# Substitutions in a minibinder against glucose-1-phosphate thymidylyltransferase

A protein surface that mixes greasy side chains, exposed backbone and scattered charges poses a problem of balance. A binder has to cover the nonpolar parts while replacing the hydrogen bonds that polar groups lose when water is displaced. Here that surface belonged to glucose-1-phosphate thymidylyltransferase from Gammaproteobacteria, and the binder was a helical protein of 63 residues.

Target sequence: MILAAGRGERLRPLTDTTPKPLLKAGEKRLIEYHLFNLAQAGFEEVVINVAWLGQQIMSALGDGSKYNLKIIYSNERNQMLETGGGIYHALPLLGEAPFLVVNADVWTDYPLAKLYDFPLEDKAHLVLVNNPGHHALGDFALDSGRLVESGDKLLTYSGLGVYSSEFFVNYQPGKYPLAPMIKAYIVENQISGELFSGQWADIGTRQRLNDLNVFLSHI

Starting binder: MSQIEKDLQKIIDAYPDEMETYIQERLESGSKETKKELLELYKKANDGQIAAVRLLQRAKEEE

In silico complex, binder last:
């Protein structure tokens, strides 16, 4: 699943008329890097949730045949479900097997093939990165492949994770964030993870989009 | 907005609610074979929604 329902408030006025996933970085739109990498990793079907300017996303990406994928849209329209609520809403499309979640707001060279048919034994497996300057406090601690409540250093959640359908078993349709759910399962020792030290950026601002464009022009 | 654009917008807005409700109810109560068939029907309806959105965009560009 690609999470593409965000408003892009910090990228206004640019995102008033163009949804953030369709903003260009280098030669591709942000979401197209994920589509290309998912297809290369062997994925065949992708659920994309849409809300803000969702019709533009559906029109631009189509059924995914251009990317050697089948794209299925979870159309949230103008419901502000947040990340937890948005994934729950898409569960009928995701099936009963573990599913990969990718935040459309990130750019990364993480090898998605590592997460294809991932042998998930926990509620989720999360990819963490070293903290960027704008998120110096981090999200979660990592100890010997497990997310823990406390440690010497918190790391940043990359927006890449494999989730069990059982992750949502005690939840209901509605609006709720994902991070508190992750924290609850960390307390129960039910989240595995890894540290990725390669290239990663969360494209939350005009400046960070510009920095990504500069980076992509040199590679 | 033309009447054709208004009608296309109504069709587009109806797809997610009708199809998701229908599939959710049938996926929970049906056999494994029925659930698989309903999911394939939703994928076809999703393609119809994409086609309607693209047609609406083209109609707006011709104004």

All structures were computed rather than measured, so every effect on binding should be read as a prediction. Each trial made substitutions in the incumbent, the best binder up to that point, and was judged against it.

## Trial 1: D13Q/K43R/N46L

In the starting binder, Asp13 made a backbone hydrogen bond with the target's Arg77, and Lys43 paired with target Glu45 while resting on Ile72. Binder Asn46 lay against target Ile72 and Tyr73, hydrogen-bonding to the latter's backbone.

Should D13Q/K43R/N46L be made, the prediction ran, recognition of the target would deteriorate sharply. The variant could not be placed reliably, leaving no contacts to interpret. Leucine's side chain cannot hydrogen-bond, which may have mattered, but no single substitution could be blamed.

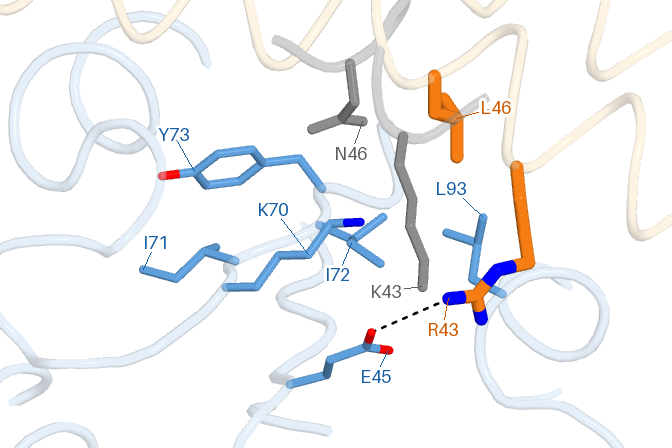
N46L and K43R near target Glu45, Ile72 and Tyr73, with old side chains in gray, new ones in orange and target residues in blue. The close-ups each come from a single predicted structure, whose polar contacts are dashed; a bond that most other predictions lack is treated as absent in the text.

## Trial 2: P16E

Pro16, in the binder's first helix, rested against the target's Asn75 and Arg77. The model's output for P16E was greatly improved binding, and the variant became the incumbent.

Glu16 kept only the Asn75 contact. Binder Ile23 reached target Leu93 and binder Val53 reached target Met58, while binder Gln57 lost its hydrogen bond to target Ser59. Proline lacks the backbone NH that a helix needs, so replacing it may have let the helix seat better.

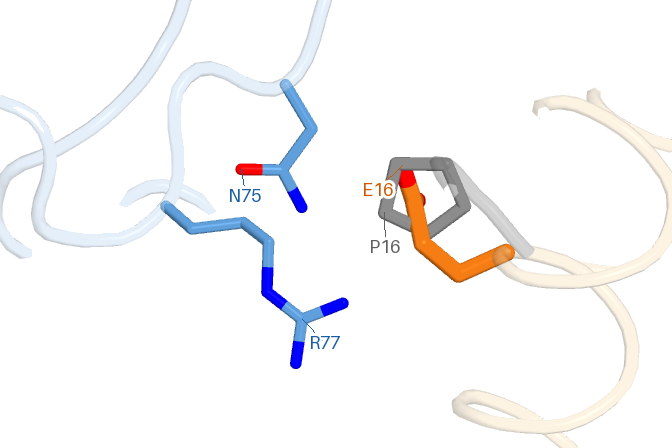
P16E beside target Asn75 and Arg77.

## Trial 3: E20D

The incumbent's Glu20 formed a salt bridge with target Arg77. Think of E20D as a neutral edit for predicted binding, which left the incumbent in place. Asp20 made the same bridge, suggesting that the long, flexible arginine could reach a shorter acid equally well.

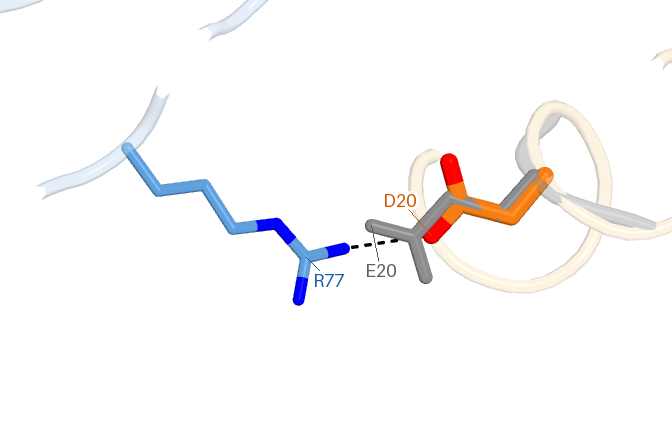
E20D beside target Arg77.

## Trial 4: N46F

Asn46, in the binder's second helix, touched target Tyr73 and hydrogen-bonded to its backbone. One would expect the N46F variant to bind far more weakly than the incumbent.

Phe46 spread over target Ile71, Ile72 and Tyr73, but the hydrogen bond vanished, as did binder Leu39's contact with target Leu93. Covering a strand's polar backbone without offering it a partner was probably costly, a reading that also fitted the earlier variant containing Leu46.

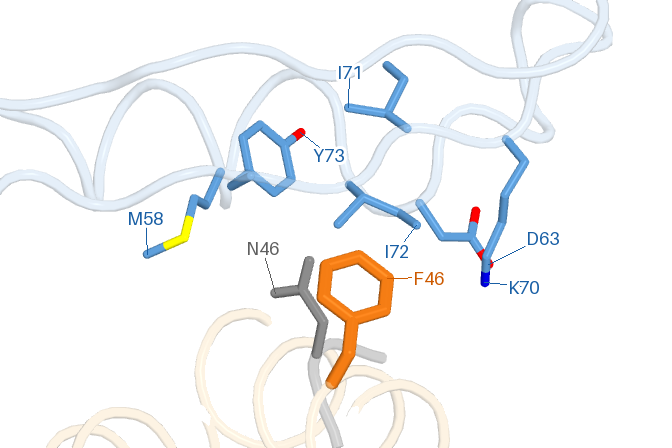
N46F beside target Ile71, Ile72 and Tyr73.

## Trial 5: E20M/Y42H/Q49E

Binder Glu20 paired with target Arg77, and binder Gln49 grazed target Met58. The binder's Tyr42 covered target Ile72 and Leu93 and hydrogen-bonded to the Tyr73 backbone.

Should E20M/Y42H/Q49E be made, modeled recognition would deteriorate, so it was set aside. Met20 found no lasting partner, while Glu49 settled against Met58. His42 kept the hydrogen bond and Leu93 but lost Ile72, and binder Ile23 left target Pro92 and Leu93. Thinner nonpolar coverage and the missing salt bridge were both plausible causes.

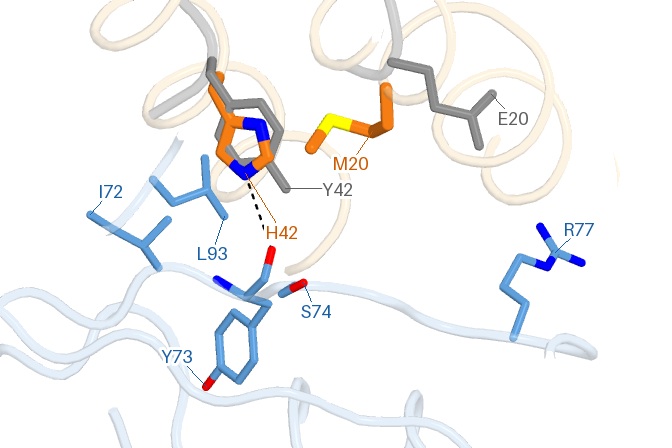
Y42H and E20M with target Ile72, Tyr73, Arg77 and Leu93.

## Trial 6: Q9L/K43L/R54F

Binder Gln9 hydrogen-bonded to target Gln55, and binder Lys43 met target Glu45 and Ile72. The binder's Arg54 lay along target Ser59 and bonded to its backbone, close to the like charge of Lys66.

For Q9L/K43L/R54F, the model returned impaired binding, and the incumbent stood. Leu9 and Phe54 only brushed Gln55 and Ser59, respectively, and Leu43 kept Ile72 without the salt bridge. Together, the substitutions seemed to surrender polar interactions for little new burial.

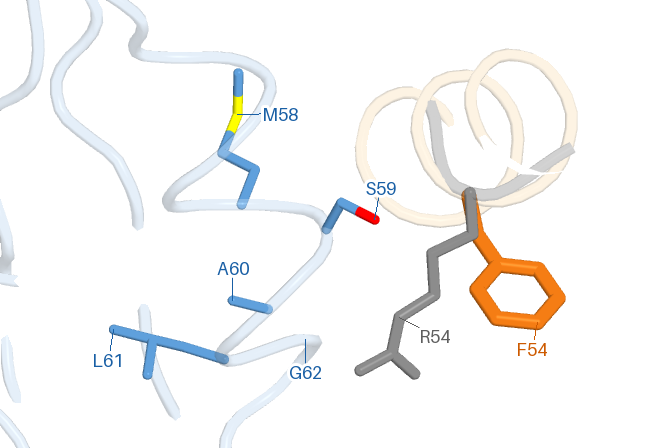
R54F beside the target stretch from Met58 to Gly62.

## Trial 7: I50R

Binder Ile50 nestled against the target's Gly62, Asp63 and Tyr73. I50R amounted to a large downgrade to predicted binding and was dropped.

No dependable bound arrangement emerged. Arginine might in principle have paired with Asp63, but a glycine lets a partner approach closely, and the space probably could not hold so long a side chain.

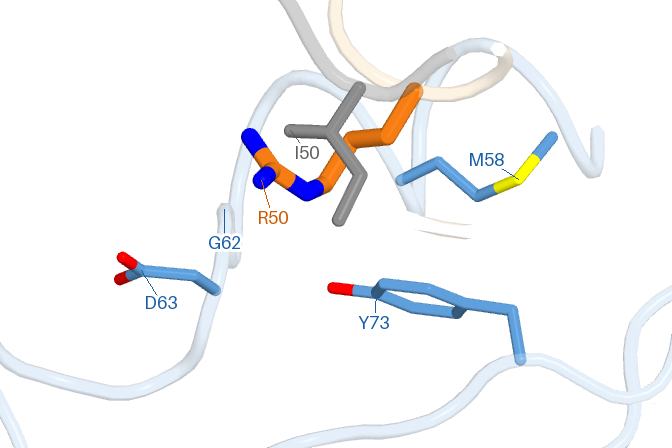
I50R with target Met58, Gly62, Asp63 and Tyr73.

## Trial 8: E16D

The incumbent's Glu16 leaned on target Asn75. One would expect the E16D variant to bind about as tightly, and glutamate was retained.

Asp16 hydrogen-bonded to Asn75, while binder Glu20 exchanged its bridge to target Arg77 for a hydrogen bond to His89. Since either acid served, the earlier gain may have owed more to removing proline than to a precise side-chain fit.

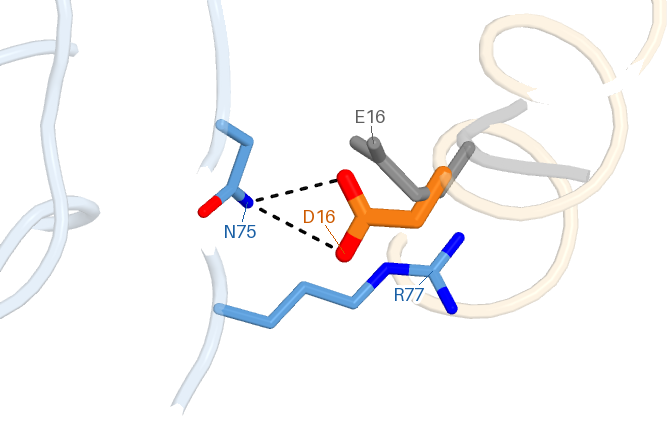
E16D beside target Asn75 and Arg77.

## Trial 9: M19Q/Y42F/R54E

Binder Met19 skimmed target Tyr73, whose backbone took a hydrogen bond from binder Tyr42 as that ring covered target Ile72 and Leu93. Binder Arg54 bonded to the target's Ser59 backbone, near Lys66.

Should M19Q/Y42F/R54E be made, predicted recognition would continue essentially unaltered, so the incumbent stayed. Gln19 remained marginal, and Glu54 made only glancing contacts. Phe42 lost the hydrogen bond but kept Ile72 and Leu93, hinting that the ring mattered more than its hydroxyl, although the other substitutions could have masked a cost.

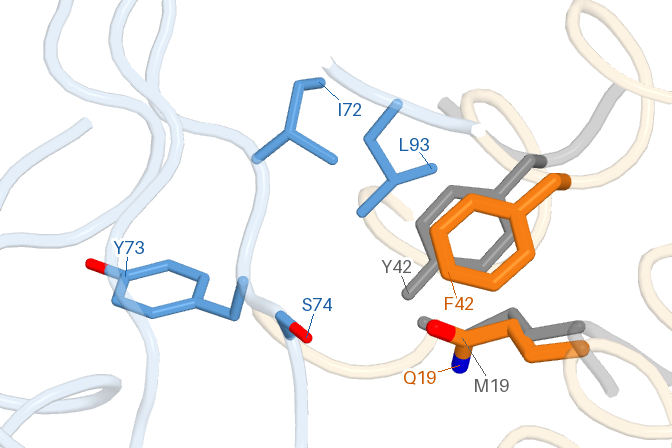
Y42F and M19Q with target Ile72, Tyr73, Ser74 and Leu93.

## Trial 10: L27I

Leu27, in the binder's first helix, sat against target Pro92. The model's output for L27I was practically unaltered binding, and leucine was kept. Ile27 touched the same proline, which apparently did not distinguish between nonpolar side chains of equal size.

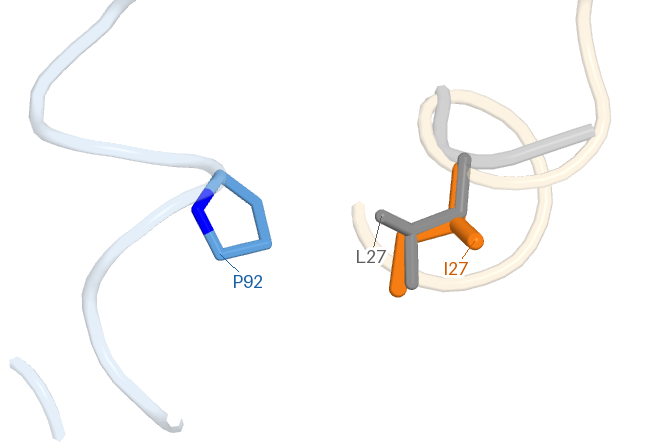
L27I beside target Pro92.

## Trial 11: I50F

Binder Ile50 still occupied the space by target Gly62, Asp63 and Tyr73. Think of I50F as a severe downgrade to modeled binding; it was not kept.

The position of the binder on the target became uncertain. With an aromatic replacement faring as poorly as a charged one, excess size was the simplest shared explanation.

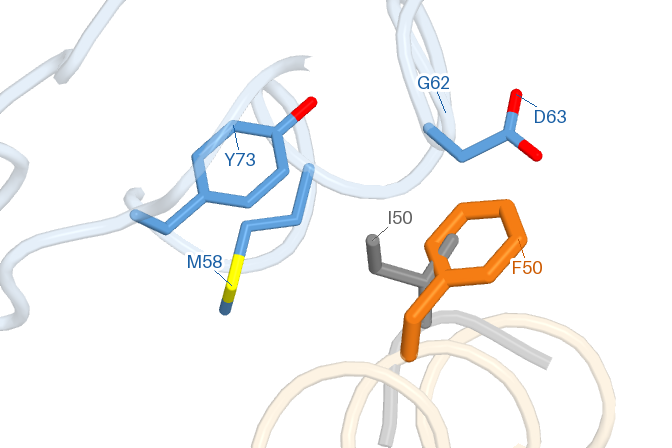
I50F with target Met58, Gly62, Asp63 and Tyr73.

## Trial 12: L39F

Leu39, in the binder's second helix, met target Leu93. One would expect the L39F variant to bind more weakly than the incumbent, which therefore remained.

Phe39 kept Leu93 and also reached target Ile72, so the contacts did not explain the decline. Touching more of the target evidently did not guarantee a better fit.

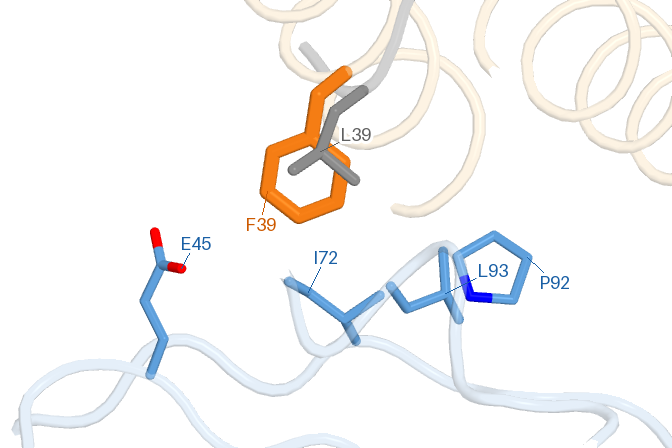
L39F with target Glu45, Ile72, Pro92 and Leu93.

## Trial 13: L27F/Q49H/V53I

Binder Leu27 touched target Pro92, and binder Gln49 had only a faint contact with target Met58. The binder's Val53 lay on the target helix bearing Gln55, Met58 and Ser59.

Should L27F/Q49H/V53I be made, the model indicated, recognition would improve, and this variant became the incumbent. Phe27 extended across target Tyr88, Leu91 and Pro92, His49 rested against Met58, and Ile53 kept valine's partners. Binder Glu16 took over the bridge to target Arg77 as binder Glu20 turned to target His89. Fuller coverage of both target helices probably helped, though the credit could not be divided.

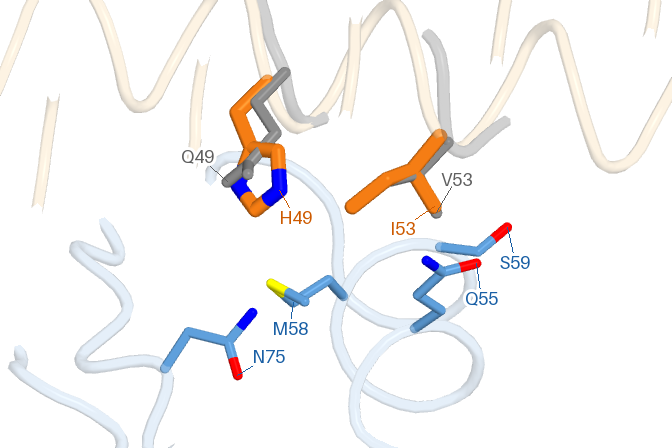
V53I and Q49H with target Gln55, Met58, Ser59 and Asn75.

## Trial 14: I12T/I23V/L39K

Binder Ile12 just brushed target Gln55. The binder's Ile23 covered target Pro92 and Leu93, and its Leu39 also met Leu93.

For I12T/I23V/L39K, the model returned greatly impaired binding, and the variant was discarded. Thr12 stayed peripheral, Val23 held no consistent contact, and Lys39 lay along Leu93 and bonded to its backbone. Binder Arg26 also let go of Pro92. Shrinking one side chain and charging another may have loosened this nonpolar cluster, but neither was tested alone.

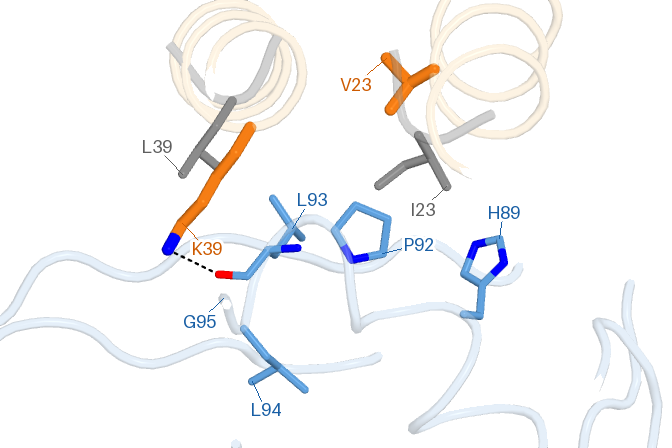
L39K and I23V with target His89, Pro92 and Leu93.

## Trial 15: R26M

Binder Arg26 lay against target Pro92 and hydrogen-bonded to its backbone. R26M counted as an upgrade to predicted binding and was carried into the incumbent.

Met26 kept the Pro92 contact without the hydrogen bond, and binder Ile23 and Phe27 both gained contact with target His89. An uncharged, flexible side chain probably suited this greasy patch better and let its neighbors settle.

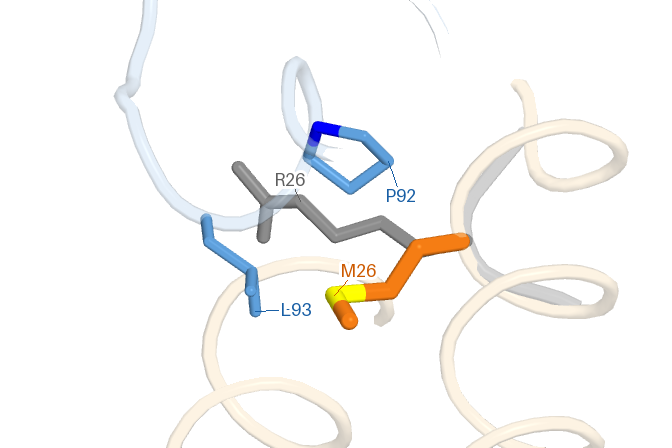
R26M beside target Pro92 and Leu93.

## Trial 16: R54E

Binder Arg54 still lay along target Ser59, bonded to its backbone and close to the positive Lys66. One would expect the R54E variant to bind about as tightly as the incumbent, so arginine stayed.

Glu54 only skimmed target Ser59 and Gly62, and binder Asp47 no longer sat near the like-charged target Asp63. Relief of repulsion may have offset the lost hydrogen bond, or the position may simply have contributed little.

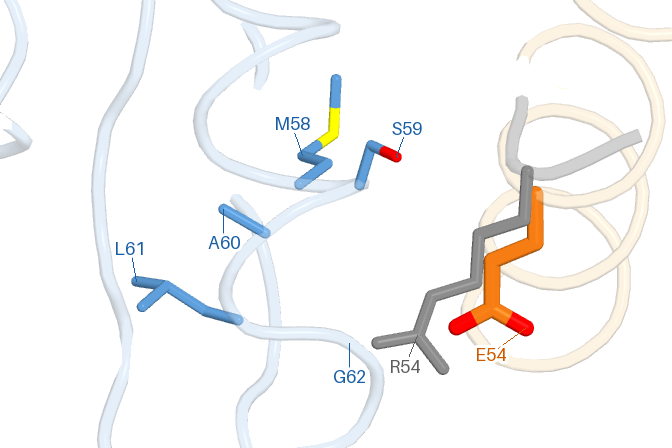
R54E beside the target stretch from Met58 to Gly62.

## What the predictions favor at this site

The best design came from trial 15 and carried P16E/R26M/L27F/Q49H/V53I. It was predicted to bind far better than the starting binder, with a confidently modeled interface.

Final binder: MSQIEKDLQKIIDAYEDEMETYIQEMFESGSKETKKELLELYKKANDGHIAAIRLLQRAKEEE

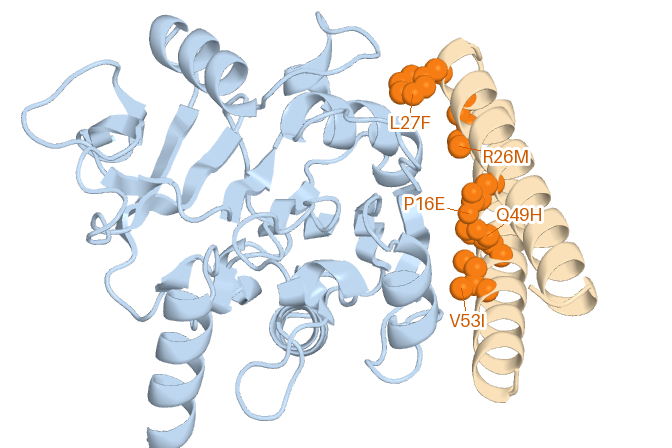
The whole final complex, with the target in pale blue, the binder in pale orange and side chains that differ from the start as orange spheres.

The predictions favored nonpolar coverage of the target's Tyr88 to Leu93 segment, supplied by binder Ile23, Met26, Phe27 and Leu39, with an aromatic ring at position 42 spanning target Leu93 and Ile72. Along the target's Ile71 to Tyr73 strand, they favored a small hydrogen-bonding residue, Asn46, at the backbone. Binder Ile50 supplied a compact fit beside target Gly62, while His49 and Ile53 covered target Met58.

Polar pairs surrounded this core. The binder's acids at 16, 17 and 20 faced target Asn75, Arg77 and His89, and its Lys32, Lys43 and Asp47 paired with target Glu96, Glu45 and Lys70, respectively. Either acid served at 16 or 20, and either charge at 54.

The predictions argued against proline at binder position 16, a bulky hydrophobe at 46, a larger side chain at 50 and phenylalanine at 39. Less certainly, since the substitutions came in groups, they also discouraged shrinking Ile23, charging position 39 and trading the surrounding polar contacts for nonpolar ones.